Fitting an antibody to a Virgibacillus helix-turn-helix protein

How does an antibody grip a small surface where acids, a lysine, exposed backbone and hydrophobic side chains crowd together? Charges need partners, polar groups need hydrogen bonds, and nonpolar patches need a matching shape. The target is an HTH araC/xylS-type domain-containing protein from Virgibacillus, possibly just one domain of it. All structures here are computed, and each change in binding reflects a model's assessment of the predicted interface, not a measurement.

Target sequence: MSKDQASTEWEAAVEKVLDYIHHHLDSPIALSDLAAIASYSPYHLTIIFNKVTGISPFYYIFAVRIQTPRRYC

Starting antibody Fv: VH: EVQLVESGGGLVQPGGSLRLSCAASGFTISSYSFHWVRQAPGKGLEWVSAIMRVRGQIYYADSVKGRFTISRDNSKNTLYLQMNSLRAEDTAVYYCARLIYDRGHPSSFLDVWGQGTLVTVSS VL: DIQMTQSPSSLSASVGDRVTITCQASQDIGSSLNWYQQKPGKAPKLLIYDAKILHTGVPSRFSGSGSGTDFTFTISSLQPEDIATYYCQQDLTVPLTFGQGTKVEIK

Predicted complex (target, then binder):
Amino acid sequence: MSKDQASTEWEAAVEKVLDYIHHHLDSPIALSDLAAIASYSPYHLTIIFNKVTGISPFYYIFAVRIQTPRRYC
Amino acid sequence: EVQLVESGGGLVQPGGSLRLSCAASGFTISSYSFHWVRQAPGKGLEWVSAIMRVRGQIYYADSVKGRFTISRDNSKNTLYLQMNSLRAEDTAVYYCARLIYDRGHPSSFLDVWGQGTLVTVSS
Amino acid sequence: DIQMTQSPSSLSASVGDRVTITCQASQDIGSSLNWYQQKPGKAPKLLIYDAKILHTGVPSRFSGSGSGTDFTFTISSLQPEDIATYYCQQDLTVPLTFGQGTKVEIK
């Protein structure tokens, strides 16, 4: 197998945000919190999050919560 | 050499089913995101489905939701597109393509495409 | 969904001419725009990503510019091998969307 692509710095920042989202599905999550975790502005976080996951942070959180019932009110 | 090869296309009647394969060589499919893109004869490019490397997120175009299923088999280094309830408007050449990220910019693009496999849905 | 409107739908030009194709996004996509070339019977080939960055091996006569909603693709001096259909594509969010394509021909 040839060498596979290594993670970029901005890709790694999105992975930290994803870990936070999945550990906090039972409580409100603000875009500003995610931006702070990634050390990006809310605008740039949204761009890189879309590139990595395919959708916005808002739609991602919504989708995951539908898939994980009974963890929050 | 990095390569994607689609197979499984053919002639099928409306309401029928077909499974497309996309075999990868020269790289490991679990390390990348992939997209299916189709092109009806004489028409433009239409996005169909994606499977993302991060958390295995899967997405579909509205026109195929509930009828098509994207999947991967890492042991065979192969992606699949299961197509059910096929319609005449699904007639197209189907491409699989690999998504890659640029290290210097928050950018992505489809860098490796297969040669495509033709699906014809006709009575 | 983000719609991509490309123009013109076709054009004819002479060898050596400057060719310009435009692409408009229905909302702000920043620089998240790619340009592909497709020759008959072949898969699309990436030329430009991030609105203006040439992919490896792409001749310097190809260029891209723009940000936000308005984008331009230029061939500075058209060559016979540039006969193809060209597509813009936004890569910001799924569903990924393509322009309708521009067929470029030699007079």
């Amino acid at each position: 197998m040839s060498k596979d692509q290594a993670s970029t710095e901005w890709e790694a920042a999105v992975e930290k945000v994803l870990d936070y989202i999945h550990h906090h599905l039972d409580s409100p999550i603000a875009l500003s919190d995610l931006a702070a975790i990634a050390s990006y502005s809310p605008y740039h976080l949204t761009i890189i999050f879309n590139k990595v996951t395919g959708i916005s942070p808002f739609y991602y959180i919504f989708a995951v919560r539908i898939q994980t019932p009974r963890r929050y009110c | 050499e990095v390569q994607l090869v689609e197979s499984g296309g053919g002639l099928v009647q409306p309401g029928g089913s077909l499974r497309l394969s996309c075999a990868a060589s020269g790289f490991t499919i679990s390390s990348y995101s992939f997209h299916w893109v189709r092109q009806a004869p004489g028409k433009g490019l239409e996005w169909v489905s994606a499977i993302m490397r991060v958390r295995g997120q899967i997405y579909y175009a509205d026109s195929v939701k509930g009828r098509f299923t994207i999947s991967r088999d890492n042991s065979k280094n192969t992606l699949y597109l299961q197509m059910n309830s096929l319609r005449a408007e699904d007639t197209a050449v189907y491409y699989c393509a690999r998504l890659i990220y640029d290290r210097g910019h928050p950018s992505s693009f489809l860098d490796v495409w297969g040669q495509g496999t033709l699906v014809t849905v006709s009575s | 969904d983000i719609q991509m409107t490309q123009s013109p739908s076709s054009l004819s030009a002479s060898v050596g001419d400057r060719v310009t194709i435009t692409c408009q996004a229905s909302q702000d996509i920043g620089s998240s725009l790619n340009w592909y070339q497709q020759k008959p019977g072949k898969a699309p080939k990436l030329l430009i990503y991030d609105a203006k960055i040439l992919h490896t091996g792409v001749p310097s006569r190809f260029s891209g510019s723009g940000s936000g909603t308005d984008f331009t693709f230029t061939i500075s001096s058209l060559q016979p091998e540039d006969i193809a259909t060209y597509y813009c594509q936004q890569d910001l969010t799924v569903p990924l969307t393509f322009g309708q394509g521009t067929k470029v021909e030699i007079k």

Numbering is sequential along each chain. HC and LC mark the antibody's heavy and light chains, and unmarked residues belong to the target. Each variant is made from, and compared with, the template, the best design so far.

What does HC R55L + HC P106L do, when the CDR-H2 arginine pairs with D19 and touches L18, and the CDR-H3 proline rests on W10? The variant is predicted to destabilize the complex. HC L106 reaches W10, H44 and I48, but HC L55 keeps only L18. Losing the D19 salt bridge may outweigh the added packing.

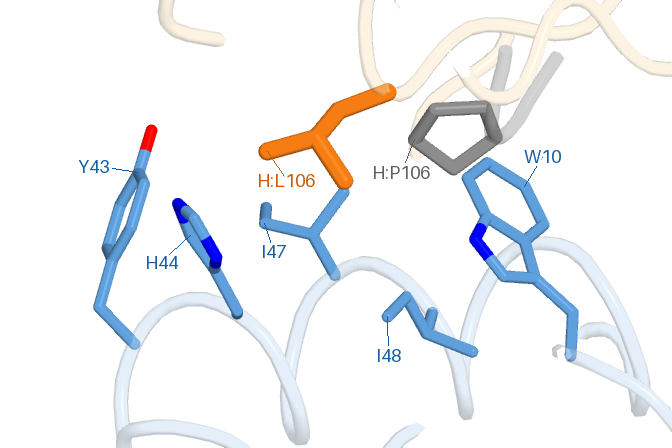
HC P106L beside W10, H44, I47 and I48, with the old side chain gray, the new one orange and target residues blue. Dashes in these pictures mark polar contacts in a single prediction; some don't hold up in repeat predictions, and the text doesn't count them.

In CDR-H1, HC T28 hydrogen-bonds to D4; in CDR-H2, HC Y59 bonds to the T53 backbone and lies against T53 and I55. How does HC T28S + HC Y59K fare? Affinity is expected to fall sharply. No reliable pose emerges, but since serine keeps a hydroxyl, the lost aromatic ring is the likelier cause.

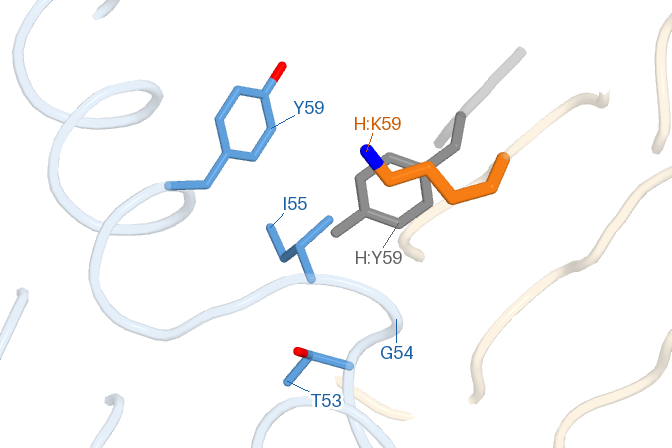
HC Y59K near T53, G54 and I55.

What about HC Y32D, replacing a CDR-H1 ring that covers D4 and Q5 and bonds to the Q5 backbone? It is predicted to destabilize the complex. The model cannot place this variant confidently, though aspartate plausibly lacks the reach and may repel D4.

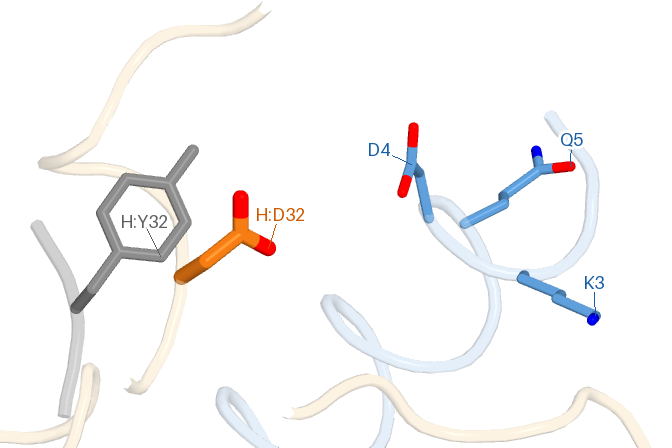
HC Y32D near K3, D4 and Q5.

How does HC F27L + HC Y32M compare, changing that tyrosine along with a phenylalanine that only grazes D4? The pair is expected to reduce affinity. Neither new residue holds a steady contact, which suggests that hydrophobic bulk cannot replace tyrosine's ring and hydroxyl.

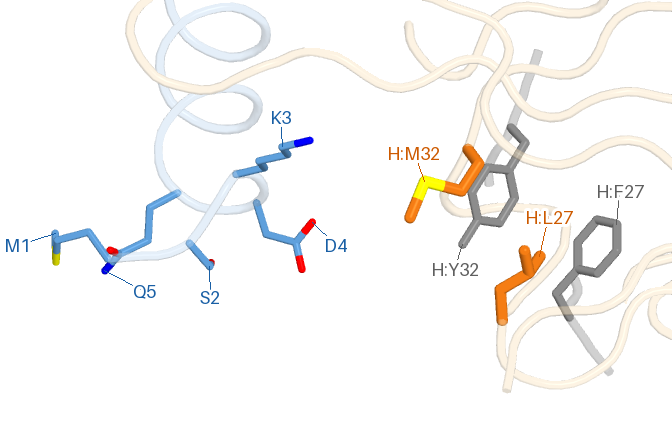
HC F27L + HC Y32M beside target residues M1 to Q5.

What follows from HC R103E + HC P106I + LC T93I? The CDR-H3 arginine touches A6 and T8, the proline touches W10, and the CDR-L3 threonine bonds to the G54 backbone. This combination is predicted to stabilize the complex and becomes the template. HC E103 hydrogen-bonds to T8 and the backbone of E9 and W10, despite the nearby charge of E9. HC I106 nestles among W10, H44, I47 and I48, and LC I93 meets N50. Both bonding and packing probably help, but their shares are unknown.

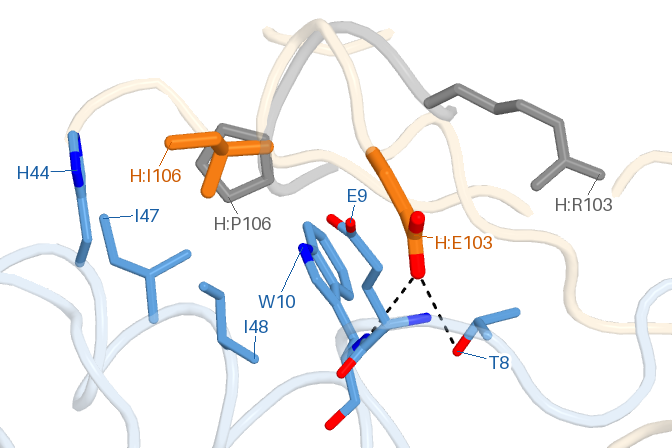
HC R103E + HC P106I near T8, E9, W10, H44, I47 and I48, with the old binder overlaid on the new pose.

In this template, HC S31 of CDR-H1 touches A6, while HC R55 pairs with both E15 and D19 and leans on L18. What does HC S31Q + HC R55S bring? Reduced affinity is expected. The glutamine still touches A6, but HC S55 meets only T53, so the missing salt bridges are the likely cost.

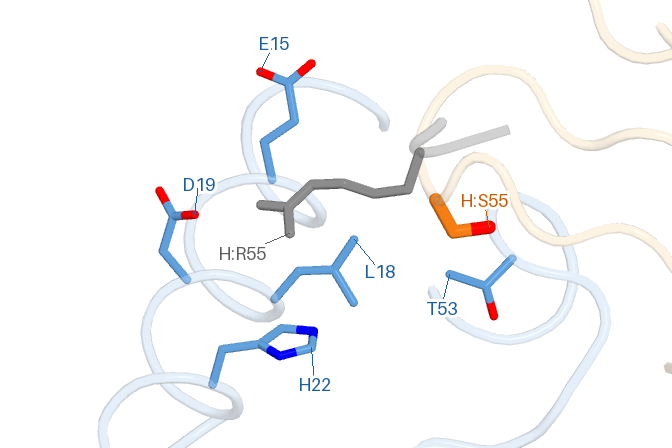
HC R55S near E15, L18, D19 and T53.

What happens with HC R53H + HC Y101N + LC L92T? The CDR-H2 arginine pairs with E11, and the CDR-L3 leucine touches N50. The CDR-H3 tyrosine contacts Q5, T8, W10, E11 and V52, hydrogen-bonding to Q5 and E11. The complex is predicted to be strongly destabilized. Histidine offers E11 only a hydrogen bond in place of the salt bridge, asparagine touches just S7 and W10, and threonine scarcely reaches N50. Several losses probably add up.

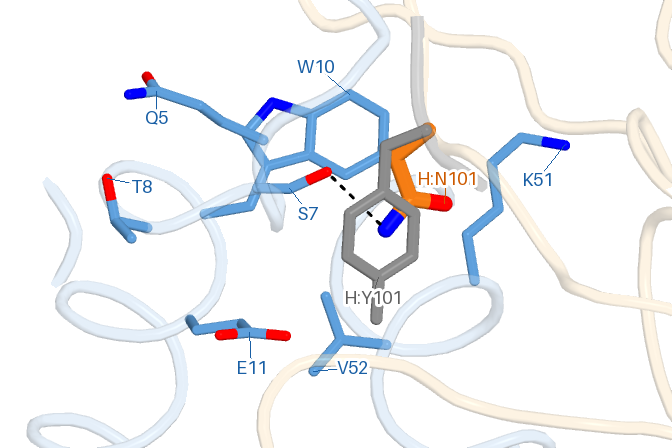
HC Y101N among Q5, T8, W10, E11 and V52.

HC R55L + LC S32D alters the arginine at E15 and D19, plus a CDR-L1 serine bonded to K51. What is the net effect? A large drop in affinity is expected. LC D32 forms a salt bridge with K51, and HC L55 lies against L18 and Y60. These gains apparently cannot repay the arginine's salt bridges, though the aspartate may carry its own cost beside LC D91, which already pairs with K51.

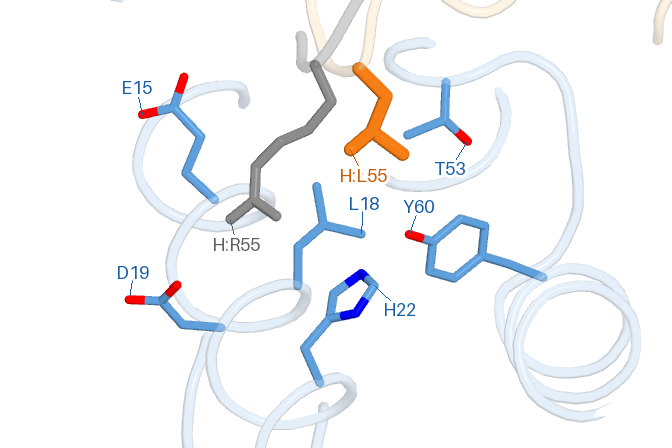
HC R55L near E15, L18, D19 and Y60.

Does HC S108T + LC H55Y matter, when the CDR-H3 serine touches K51 and the CDR-L2 histidine has no lasting target contact? The variant is expected to enhance affinity, and both mutations join the template. Threonine still touches K51 and tyrosine stays off the target, so the contacts do not explain the gain.

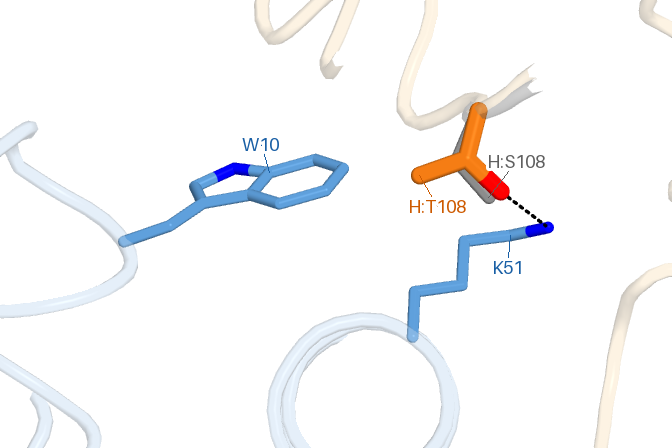
HC S108T beside W10 and K51.

Where does HC M52R + HC I106L + HC T108A lead? The CDR-H2 methionine rests on T53, the isoleucine on W10, H44 and I47, and the threonine on K51. It is predicted to destabilize the complex greatly. Arginine bonds to the backbone of K51 and V52, leucine trades H44 for I48, and alanine keeps K51. Meanwhile, HC Y32 and HC Y101 lose their bonds to Q5, suggesting that the local changes disturb the wider fit.

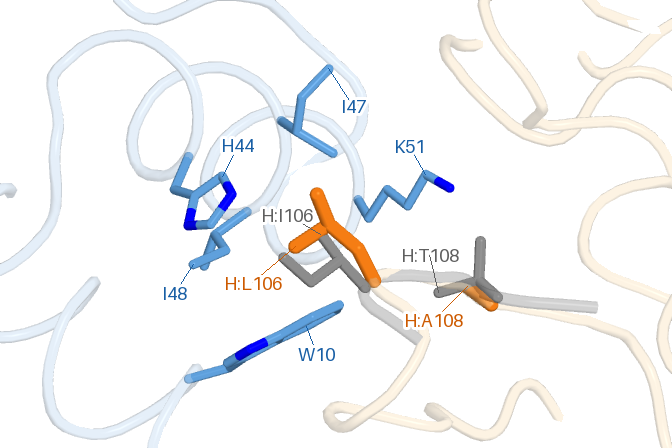
HC I106L + HC T108A near W10, H44, I47, I48 and K51.

HC Q57 in CDR-H2 just brushes T53 and Y60, while HC E103 bonds along T8 to W10. What comes of HC Q57Y + HC E103F? Affinity is expected to be much reduced. Tyrosine contacts L18 and T53 and bonds to Y60, whereas phenylalanine touches E9 and W10 without hydrogen bonds. That loss, along with a looser CDR-H1 hold on D4 and Q5, probably dominates.

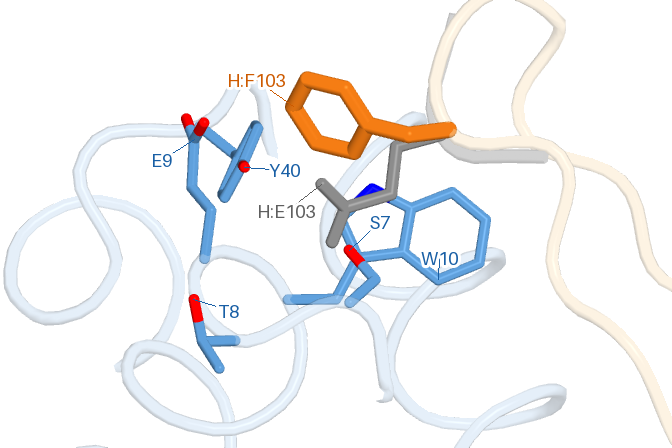
HC E103F beside T8, E9 and W10.

How does HC Y32W perform, where tyrosine covers D4 and Q5 and bonds to the backbone of K3 and Q5? The larger ring is predicted to destabilize the complex. It keeps the packing but neither bond, and HC T28 loses a bond to D4. Tyrosine's hydroxyl seems to matter as well as its ring.

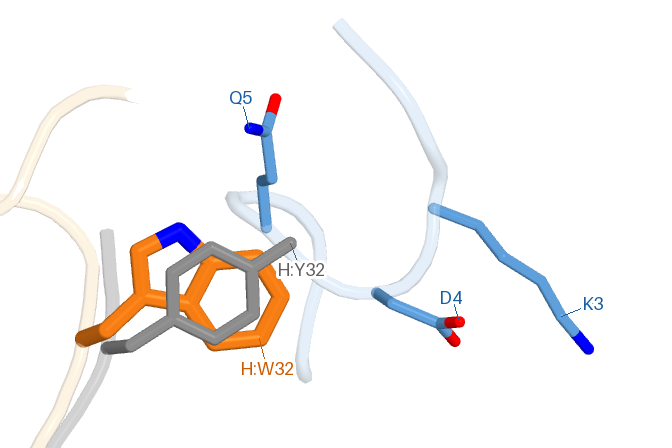
HC Y32W near K3, D4 and Q5.

What does HC M52T change, given that methionine touches only T53? The mutation is expected to reduce affinity. Threonine still meets T53, but HC Y101 loses touch with V52. Methionine's longer, nonpolar chain may support the neighboring packing.

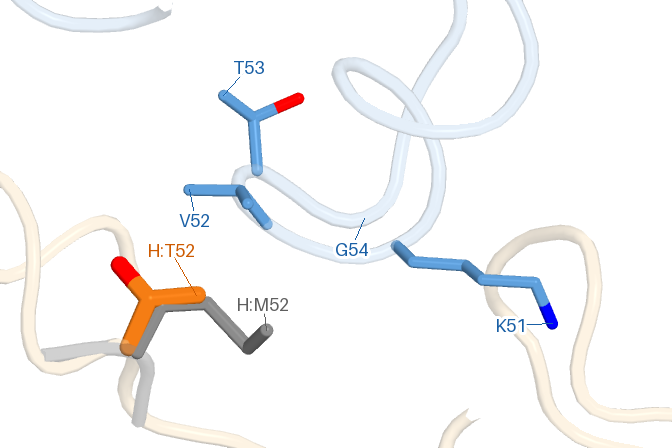
HC M52T near V52, T53 and G54.

What of HC Y101P + HC E103Q + LC V94P? These replace the tyrosine between Q5, W10 and E11, the glutamate along T8 to W10, and a CDR-L3 valine that bonds backbone to backbone with G54. Severe destabilization is predicted. With no trustworthy pose, chemistry must guide the explanation: proline has no backbone NH to donate, and it also removes the broadly contacting ring.

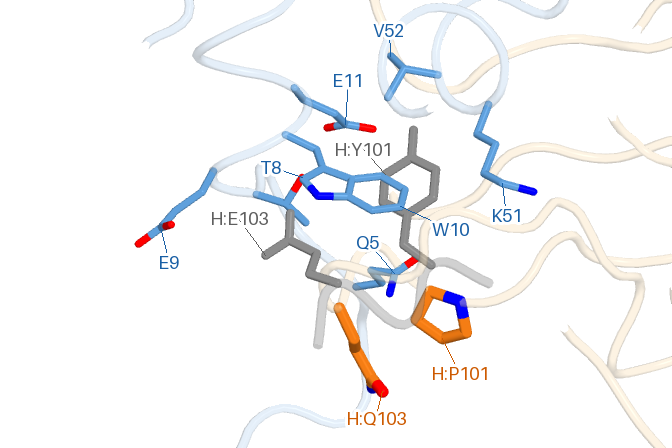
HC Y101P + HC E103Q near Q5, T8, E9, W10 and E11, with the variant overlaid on the template's pose.

How does HC Y32S + HC L99K + LC V94P turn out? The tyrosine holds K3 to Q5, the CDR-H3 leucine skims Q5 and K51, and the valine bonds to G54. It is expected to reduce affinity greatly. Lysine gains a bond to the K51 backbone, but serine makes no steady contact, and proline touches N50 and G54 without the backbone bond. Two anchors appear to be weakened together.

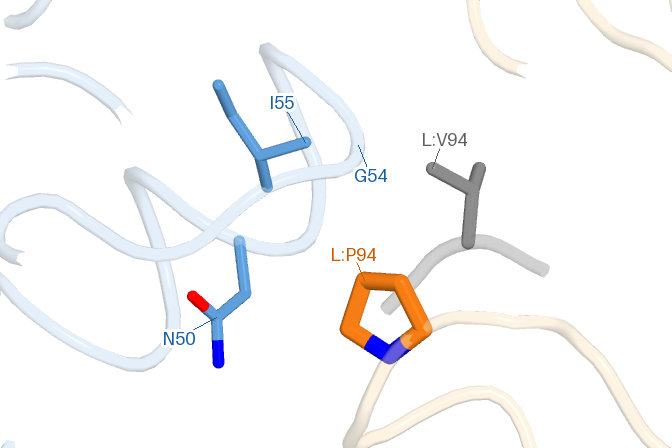
LC V94P beside N50, G54 and I55.

What results from HC I106L + HC S107I + LC V94N? The isoleucine contacts W10, H44 and I47, the adjacent serine grazes W10 and K51, and the valine holds G54. The variant is predicted to destabilize the complex markedly. Leucine again exchanges H44 for I48, HC I107 adds little, and asparagine bonds to N50 and G54 in place of the backbone pairing. LC S32 also releases K51. The new shapes may fit less well, although no single cause is isolated.

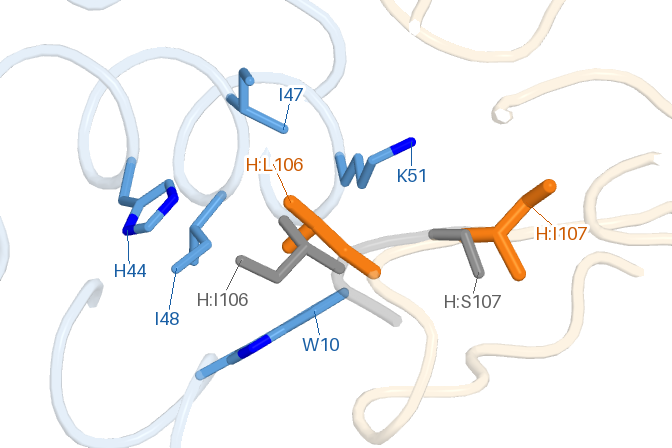
HC I106L + HC S107I near W10, H44, I47, I48 and K51.

And HC Q57L, where glutamine makes only glancing contact with T53 and Y60? This mutation is expected to enhance affinity and is kept. Leucine packs against both, probably because a nonpolar side chain suits the threonine's methyl group and the tyrosine's ring.

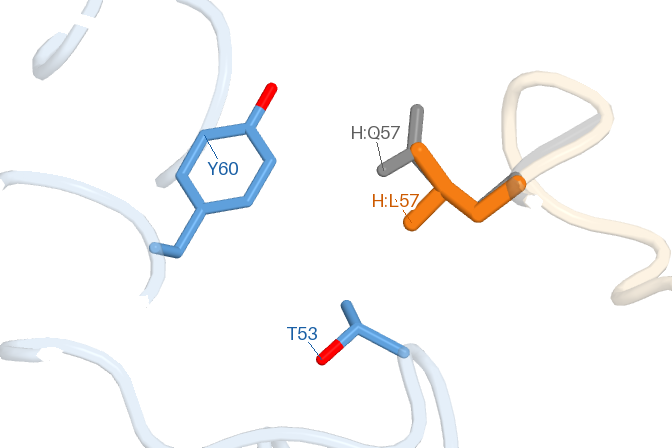
HC Q57L beside T53 and Y60.

The best design carries HC Q57L + HC R103E + HC P106I + HC S108T + LC H55Y + LC T93I. Its interface is confidently modelled, and its predicted affinity is far above that of the start.

Final antibody Fv: VH: EVQLVESGGGLVQPGGSLRLSCAASGFTISSYSFHWVRQAPGKGLEWVSAIMRVRGLIYYADSVKGRFTISRDNSKNTLYLQMNSLRAEDTAVYYCARLIYDEGHISTFLDVWGQGTLVTVSS VL: DIQMTQSPSSLSASVGDRVTITCQASQDIGSSLNWYQQKPGKAPKLLIYDAKILYTGVPSRFSGSGSGTDFTFTISSLQPEDIATYYCQQDLIVPLTFGQGTKVEIK

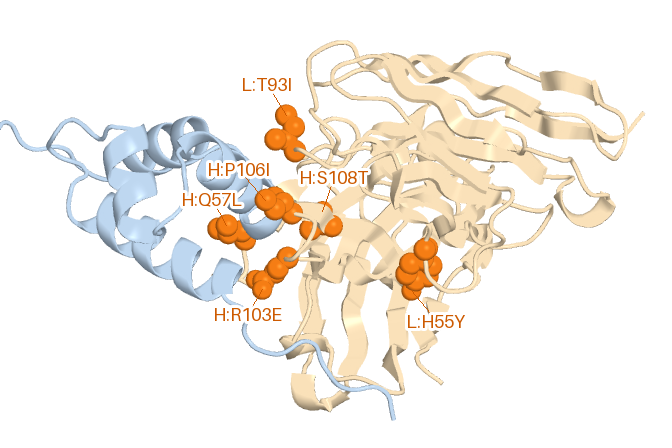
The final complex, with the target pale blue, the binder pale orange and the mutated side chains as orange spheres.

What, then, does this target want? The predictions favor tyrosine at HC 32 for D4 and Q5, at HC 101 between Q5, W10 and E11, and at HC 59 for T53 and I55. They favor arginines at HC 53 and HC 55 facing E11, E15 and D19, and glutamate at HC 103 bonding along T8 to W10. Nonpolar contact comes from isoleucine at HC 106 against W10, H44 and I47, and from methionine at HC 52 and leucine at HC 57 around T53. In the favored design, LC S32 and LC D91 hold K51, while LC V94 pairs with the G54 backbone.

Only the preferences at HC 32, 52 and 57 rest on single mutations; the others are inferred from combinations and contacts. The predictions argue against removing the charge facing E15 and D19, putting proline where the backbone hydrogen-bonds, and giving up established polar bonds for extra hydrophobic contact.